# Side-chain replacements in a minibinder against a DUF1491 protein

The surface covered by the binder consisted of one face of a target helix, the loop leading into it, a second loop and the edge of a strand. It was largely nonpolar, with scattered charged side chains. The target was a DUF1491 domain-containing protein from Alphaproteobacteria, possibly a single domain of it, and the binder was a two-helix protein of 65 residues.

Target sequence: MLHELKTEIWVGALIARAQIAGASAYVVKKGDLDVGSVIVKTASLNCPAELLVPSRNMSGDVIFVRFEPNQRLDGSVERSREFAIDQYIQKRIAQDRDLWVVEIEDKHGRNFLIEPVE

Starting binder sequence: HMKRIRFYLIVLAAFAERAEIQFENIKAAGGGASKQQYRDFAEPVRLYNMAAEQFRDYLEEIANQ

The two are predicted to dock like this:
């Protein structure tokens, strides 16, 4: 049976890579084990929060893109950004029970994705 | 094929390294490791096995082309 990597395994490998590097990583919301989509939040004391969302490039390859919050929240940089990210995450959780949400806390703001981030 | 093969190897290597870390945790407990510590050790092993199975299936598919 040849399929894309089961989501549980993909998530486990991401968490393993983060932990090996000394970062904290955990599952905020568990989704479908086999085919669930994954969004990844990064946050730390020293780095602004980011949310990485899967997409495809023009060649059809899987990539991740940075979520850009609504510009009306631009006046309050870090706290407004993380709040907007967290609101988006809650909206996605409500819309998609198969969704995984992973949070990574790294002092350097690394996400540990093998896929390109654009 | 080569990009996906490399991806599987990276995944397996990560789980193997996590298992080694858990082994060191068990060793550090000096015979006092808890049930939860063994369950934590079993998790990267379980994930390794699942990834290896998918990798083997992928290689067999290539071989049967």
């Amino acid at each position: 049976m040849l399929h894309e990597l089961k989501t549980e395994i993909w998530v486990g490998a991401l968490i393993a890579r983060a932990q090996i590097a000394g970062a904290s990583a955990y599952v905020v919301k568990k989704g479908d084990l086999d085919v669930g989509s994954v969004i990844v939040k990064t946050a730390s004391l020293n780095c602004p929060a980011e949310l990485l969302v899967p997409s495809r490039n023009m060649s059809g390859d899987v990539i991740f893109v940075r979520f850009e919050p609504n510009q009306r929240l631009d006046g309050s940089v870090e706290r407004s950004r993380e709040f907007a990210i967290d609101q988006y995450i809650q909206k996605r959780i409500a819309q998609d029970r198969d969704l995984w949400v992973v949070e990574i806390e790294d002092k350097h703001g690394r996400n540990f994705l093998i896929e390109p981030v654009e | 094929h080569m990009k996906r093969i490399r991806f599987y190897l990276i995944v397996l290597a990560a789980f193997a390294e996590r298992a080694e870390i858990q082994f060191e945790n068990i060793k550090a407990a000096g015979g006092g490791a808890s049930k939860q510590q063994y369950r934590d050790f079993a998790e990267p092993v379980r994930l390794y096995n699942m990834a290896a199975e998918q990798f083997r299936d992928y290689l067999e598919e290539i071989a049967n082309q």

All structures and effects on binding described here came from computation, and none was measured. Each variant was made from, and compared with, the best design so far, termed the current lead.

## Phe7 to Ile

Phe7, in the binder's first helix, lay against target Leu5, Trp10 and Ile114. With Ile in its place, computed binding went up, and the variant became the current lead. Ile7 only grazed Ile114, so added contact did not explain the gain; a smaller side chain may have let the helix sit more comfortably.

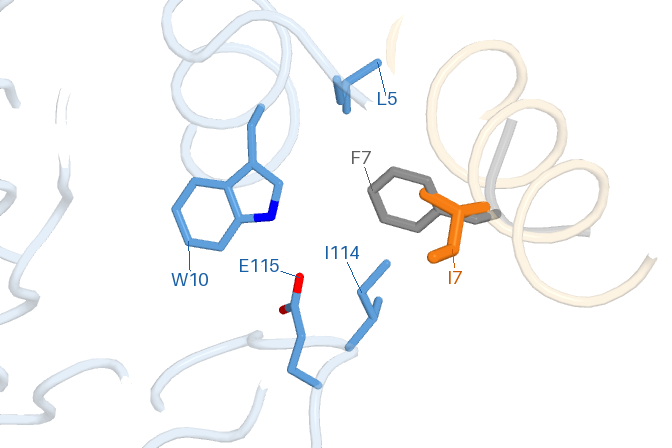
Phe7 to Ile beside target Leu5, Trp10, Ile114 and Glu115, with the old side chain gray, the new one orange and target residues blue. Dashes in these pictures mark polar contacts in a single prediction; the text goes by what most predictions agree on, which may be fewer bonds.

## Ile10 to Asp and Phe15 to Val

In the binder's first helix, Ile10 touched target Ile114, while Phe15 spread across target Ile9, Gly12, Ala13 and Ala16. The modelled interface deteriorated sharply, and both replacements were discarded. Asp10 held no lasting contact, and Val15 merely brushed Ala13 and Ala16. Lost nonpolar coverage was the likely cause, although the two effects could not be separated here.

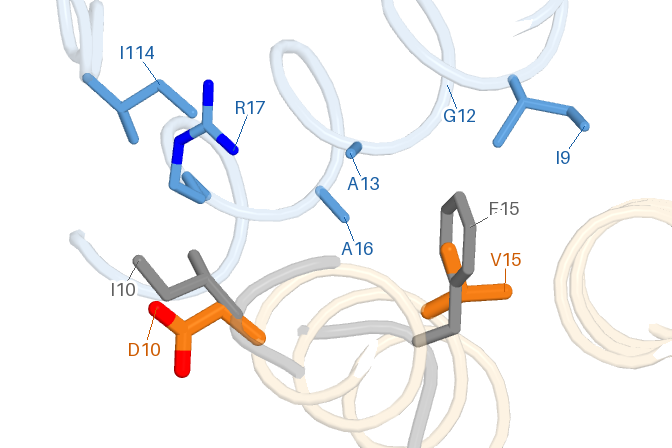
Phe15 to Val and Ile10 to Asp, with target Ile9, Gly12, Ala13, Ala16, Arg17 and Ile114.

## Val11 to Trp

Binder Val11 rested on Ala13 of the target helix. The Trp variant came out far behind in the prediction and was dropped. It could not be placed reliably on the target, which suggested that the large indole ring had no room between the helices.

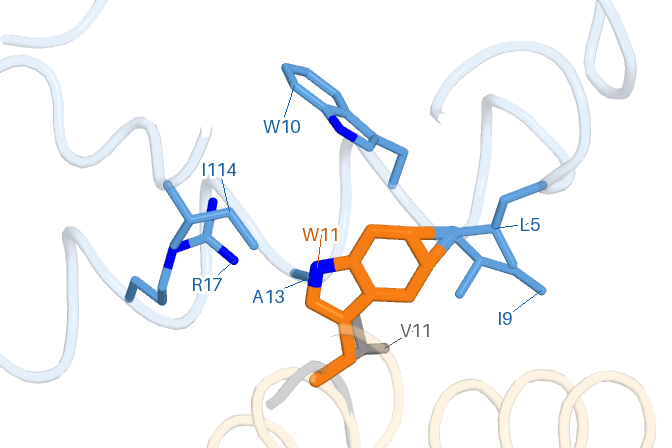
Val11 to Trp among target Leu5, Ile9, Trp10, Ala13, Arg17 and Ile114.

## Tyr8 to Phe

Binder Tyr8 contacted target Leu5 and hydrogen-bonded to the backbone of target Glu4. Removing its hydroxyl left computed binding about level, and Tyr was kept. Phe8 lost the hydrogen bond but still met Leu5, so the ring appeared to matter more than the hydroxyl.

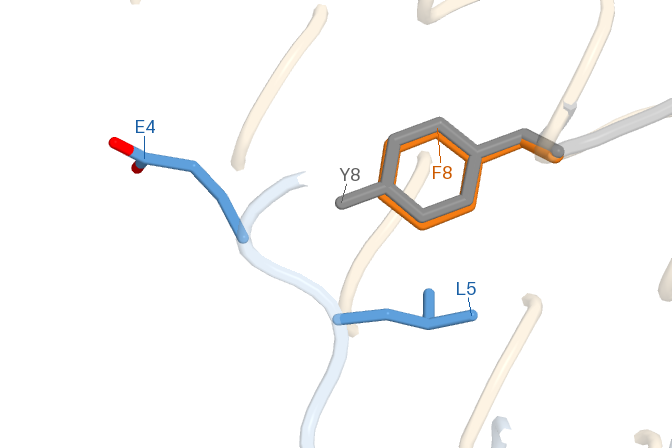
Tyr8 to Phe next to target Glu4 and Leu5.

## Arg4 to Tyr

Near the start of the binder, Arg4 leaned on target Glu4. The Tyr variant finished roughly even in the prediction and was not adopted. Its ring lay against target His3 instead, apparently trading one loop contact for another of similar value.

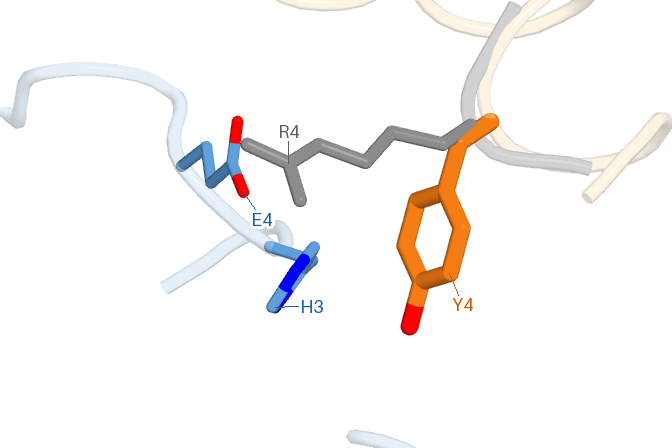
Arg4 to Tyr near target His3 and Glu4.

## Ile7 to His

Binder Ile7 had only a glancing contact with target Ile114. With His there, the modelled interface was essentially unchanged, and Ile stayed. His7 reached target Leu5. Since both Ile and His fared better than Phe, modest size seemed more important here than strict hydrophobicity.

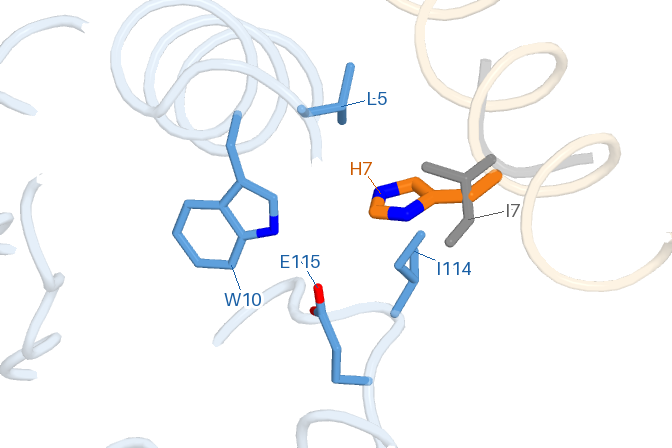
Ile7 to His with target Leu5, Trp10, Ile114 and Glu115.

## Phe15 to Leu and Ile62 to Val

Binder Phe15 covered target Ile9, Gly12, Ala13 and Ala16, whereas Ile62, near the end of the second helix, had no consistent partner on the target. Together the replacements were predicted to stabilize the complex, and both entered the current lead.

Leu15 touched only Ala13, and Val62 remained out of contact. Elsewhere, binder Val11 gained target Leu5, binder Ala14 gained target Arg17, and binder Leu47 gained target Ile9. A slimmer residue at position 15 may have let the helices settle closer, but neither replacement was tested alone.

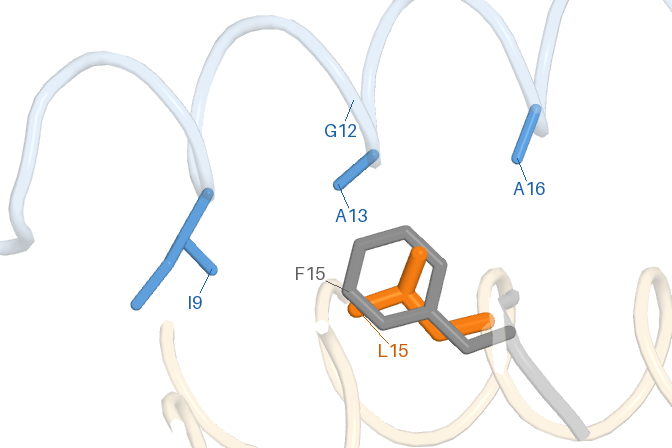
Phe15 to Leu opposite target Ile9, Gly12, Ala13 and Ala16.

## Arg46 to Met

From the binder's second helix, Arg46 formed a salt bridge with target Glu8. Computed binding went down steeply with Met, which was rejected. The neutral side chain found no stable partner. Binder Glu43 also lay near Glu8 in the starting design, so the positive charge may have offset repulsion as well as supplying attraction.

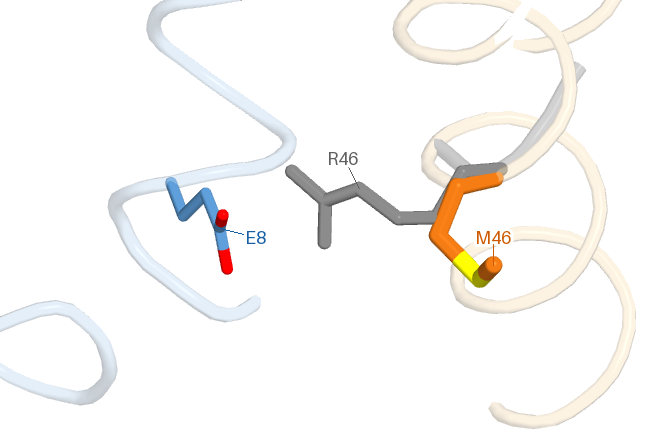
Arg46 to Met facing target Glu8.

## Leu15 to Pro and Leu47 to Gln

Binder Leu15 sat on target Ala13, and binder Leu47 on target Glu8 and Ile9. The pair was predicted to destabilize the complex severely and was abandoned. No trustworthy binding arrangement emerged. Proline disrupts helical hydrogen bonding, and Gln would bring a polar amide to a largely nonpolar contact; either could have been responsible.

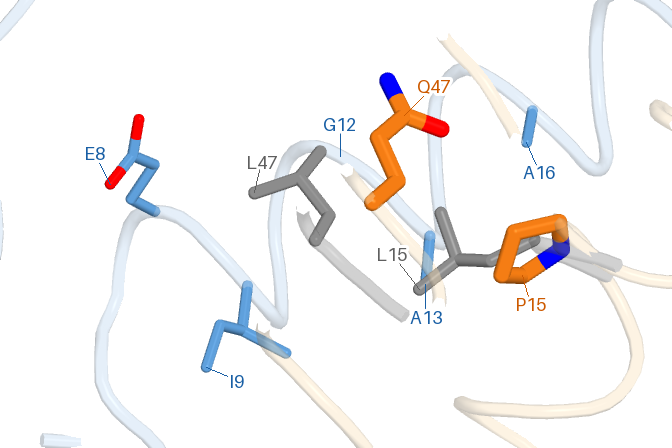
Leu47 to Gln and Leu15 to Pro, with target Glu8, Ile9, Gly12, Ala13 and Ala16.

## Val11 to His

In the current lead, binder Val11 touched both Leu5 and Ala13 of the target. The modelled interface deteriorated greatly with His, so Val remained. His11 nevertheless kept both contacts, reached Ile114 and hydrogen-bonded to target Arg17. As with Trp, the ring was probably too bulky, and burying its polar atoms may have added to the cost.

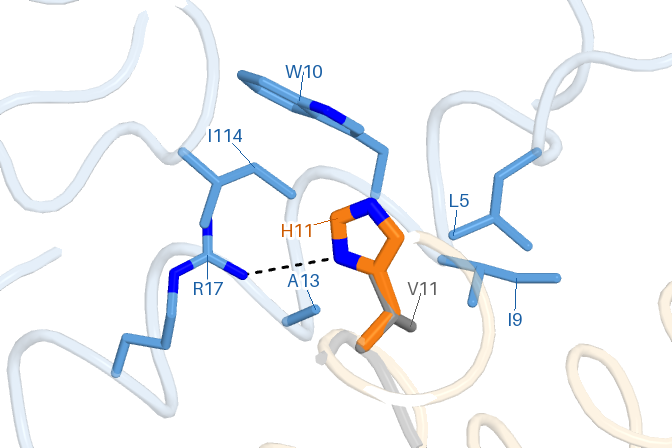
Val11 to His among target Leu5, Ile9, Trp10, Ala13, Arg17 and Ile114.

## Arg4 to Ile and Tyr8 to Ser

Binder Arg4 now lay against target His3, and binder Tyr8 against target Leu5. This variant fell well behind in the prediction and was set aside. Ile4 preserved the His3 contact, but Ser8 no longer engaged the target. Losing the ring over Leu5 was the more plausible cause, given that Phe had been tolerated, though a contribution from Ile4 could not be excluded.

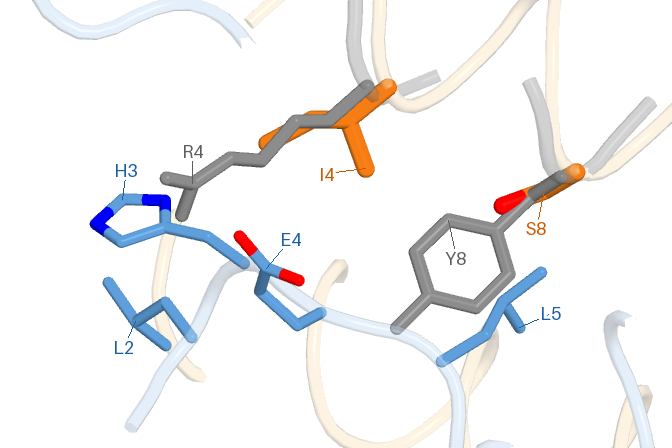
Arg4 to Ile and Tyr8 to Ser along target Leu2, His3, Glu4 and Leu5.

## Glu17 to Phe

Glu17, in the binder's first helix, rested against target Ile20. Phe sent computed binding down by a wide margin and was not retained. The ring still met Ile20, while binder Val11 lost target Leu5. Its bulk may have shifted the helix, but the local contacts offered no clear explanation.

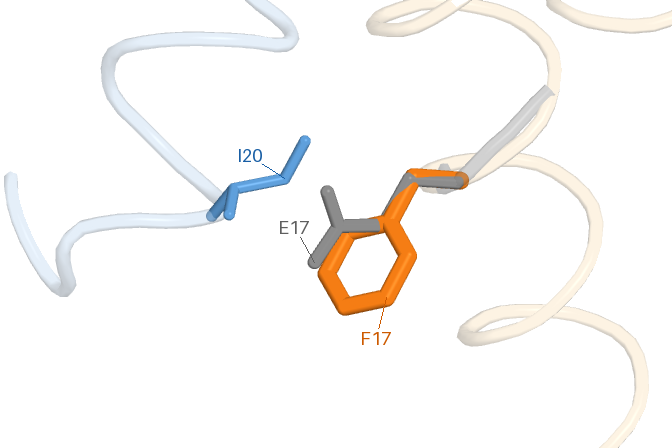
Glu17 to Phe beside target Ile20.

## Glu61 to Gln

Toward the end of the second helix, binder Glu61 touched target His3. Gln was predicted to destabilize the complex, and Glu was kept. Gln61 made no persistent contact. Because the two side chains are nearly identical in shape, the negative charge probably mattered.

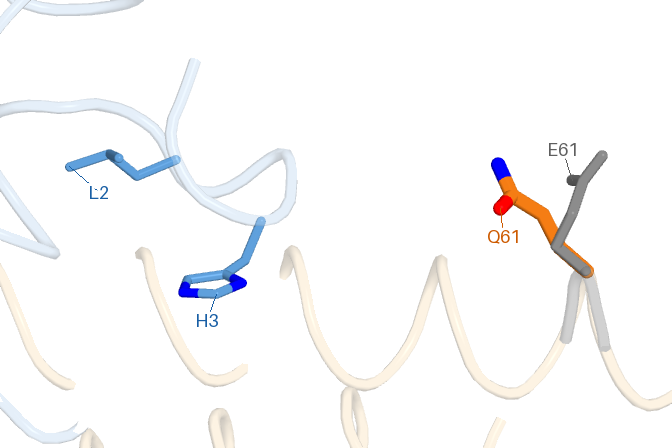
Glu61 to Gln near target Leu2 and His3.

## Lys3 to Gln

Binder Lys3 made a salt bridge with Asp61, on a target strand. The modelled interface deteriorated markedly, ruling out the Gln variant. Gln3 did not engage the target, and neighbouring Arg4 lost its contact with target His3. The salt bridge had probably anchored this end of the helix.

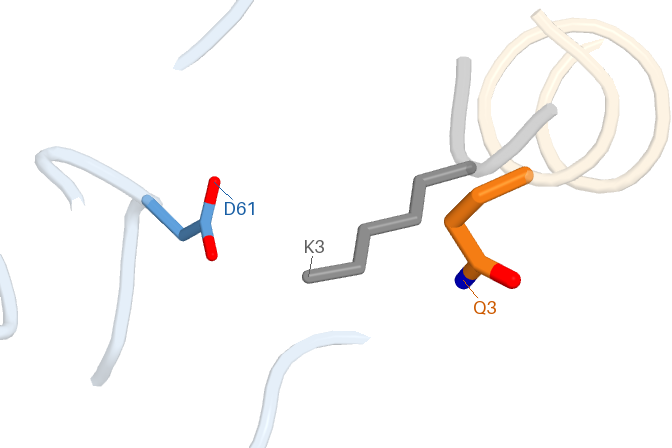
Lys3 to Gln facing target Asp61.

## Glu17 to Met

Binder Glu17, still in contact with target Ile20, was next replaced by flexible, nonpolar Met. The variant came out behind in the prediction, though by less than Phe had, and was dropped. Met17 kept the Ile20 contact, while binder Arg4 lost target His3. Both replacements removed a negative charge, hinting that it was useful, although no salt bridge was seen.

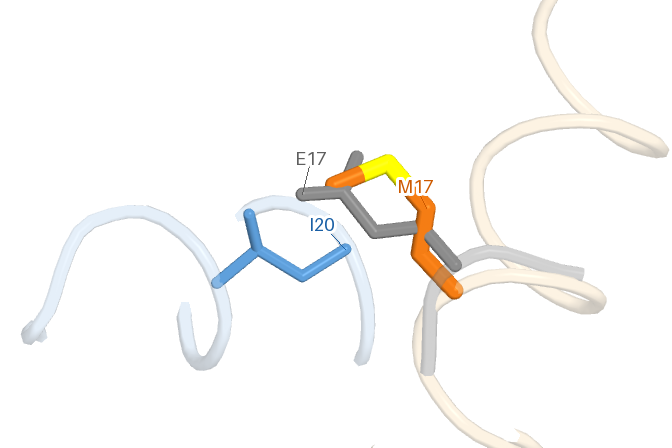
Glu17 to Met beside target Ile20.

## Ala14 to Thr

Binder Ala14 sat against Arg17 of the target helix. Computed binding hardly moved with Thr, and the current lead stood. Thr14 touched both Ala16 and Arg17 of the target, but binder Leu15 lost target Ala13, so gain and loss may have cancelled.

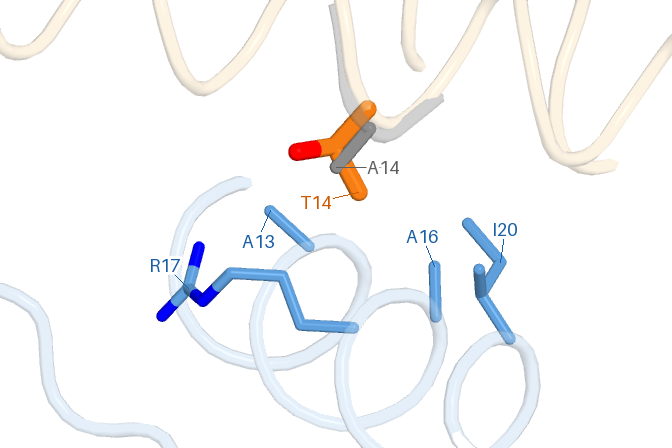
Ala14 to Thr opposite target Ala13, Ala16, Arg17 and Ile20.

## Arg18 to Leu

Binder Arg18 contacted target Ala16 and Gln19 and hydrogen-bonded to the latter. The modelled interface improved with Leu, and this variant became the current lead. Leu18 retained only the Ala16 contact, and binder Arg4 lost target His3. A compact nonpolar side chain probably suited the methyl group of Ala16, and an exposed hydrogen bond, competing with water, may have been worth little.

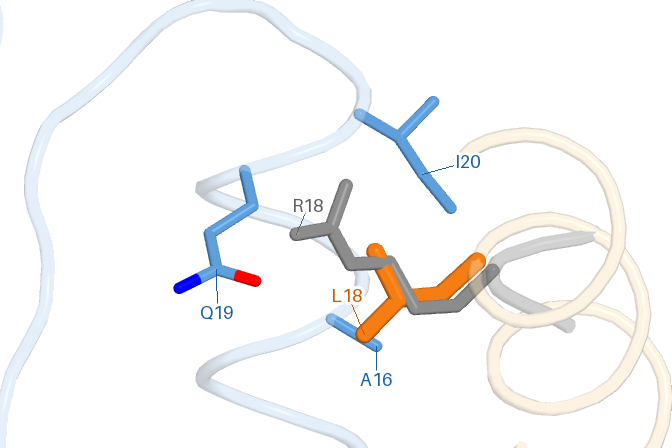
Arg18 to Leu with target Ala16, Gln19 and Ile20.

## Ile10 to Asp

Binder Ile10, which lay against target Ile114, was this time replaced alone. Computed binding went down, and Ile was retained. Asp10 made only marginal contact with Ile114, and binder Leu15 lost target Ala13. A short, charged side chain was presumably a poor cover for this nonpolar spot. The drop was milder than when Val15 accompanied it, suggesting that Val15 had also been costly, although the parent designs differed.

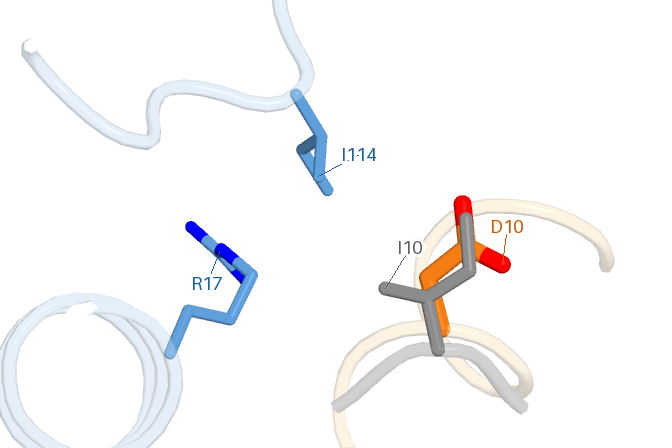
Ile10 to Asp near target Arg17 and Ile114.

## The best design and what the target favored

The best design carried Phe7 to Ile, Phe15 to Leu, Arg18 to Leu and Ile62 to Val. It came out far ahead of the starting binder in the prediction, and its interface was modelled with confidence.

Final binder sequence: HMKRIRIYLIVLAALAELAEIQFENIKAAGGGASKQQYRDFAEPVRLYNMAAEQFRDYLEEVANQ

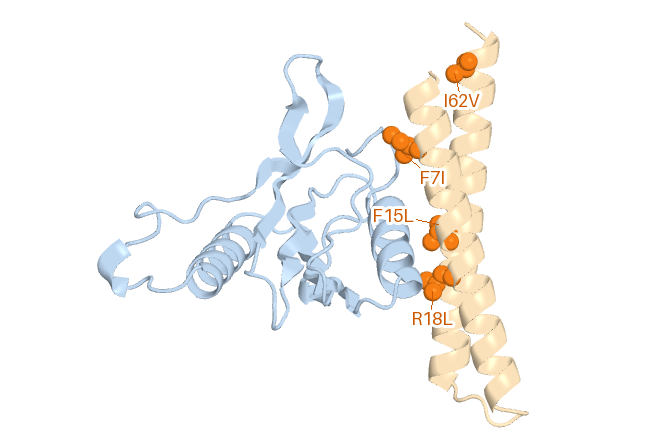
The final complex, with the target pale blue, the binder pale orange and side chains that differ from the start shown as orange spheres.

The predictions favored a close-fitting nonpolar face on the binder's first helix. This comprised small Val11 against target Leu5 and Ala13, an aromatic ring at position 8 over Leu5, Ile10 against Ile114, and Leu15 and Leu18 over Ala13 and Ala16. Position 7 did best with Ile or His, and position 14 accepted Ala or Thr. On the second helix, binder Leu47, Met50 and Ala51 covered target Ile9, and binder Gln54 hydrogen-bonded to the backbone of target Glu4 and Lys6, although none was varied alone.

The predictions also favored positive charges at binder positions 3 and 46, paired with target Asp61 and Glu8, and Glu at binder positions 17 and 61. They argued against neutralizing those charges, placing rings at position 11 or putting Asp at position 10. Ser8 and Val15 or Pro15 were also suspect, but appeared only in paired replacements. Overall, the modelled target preferred moderately sized side chains and intact salt bridges to extra bulk or additional contacts.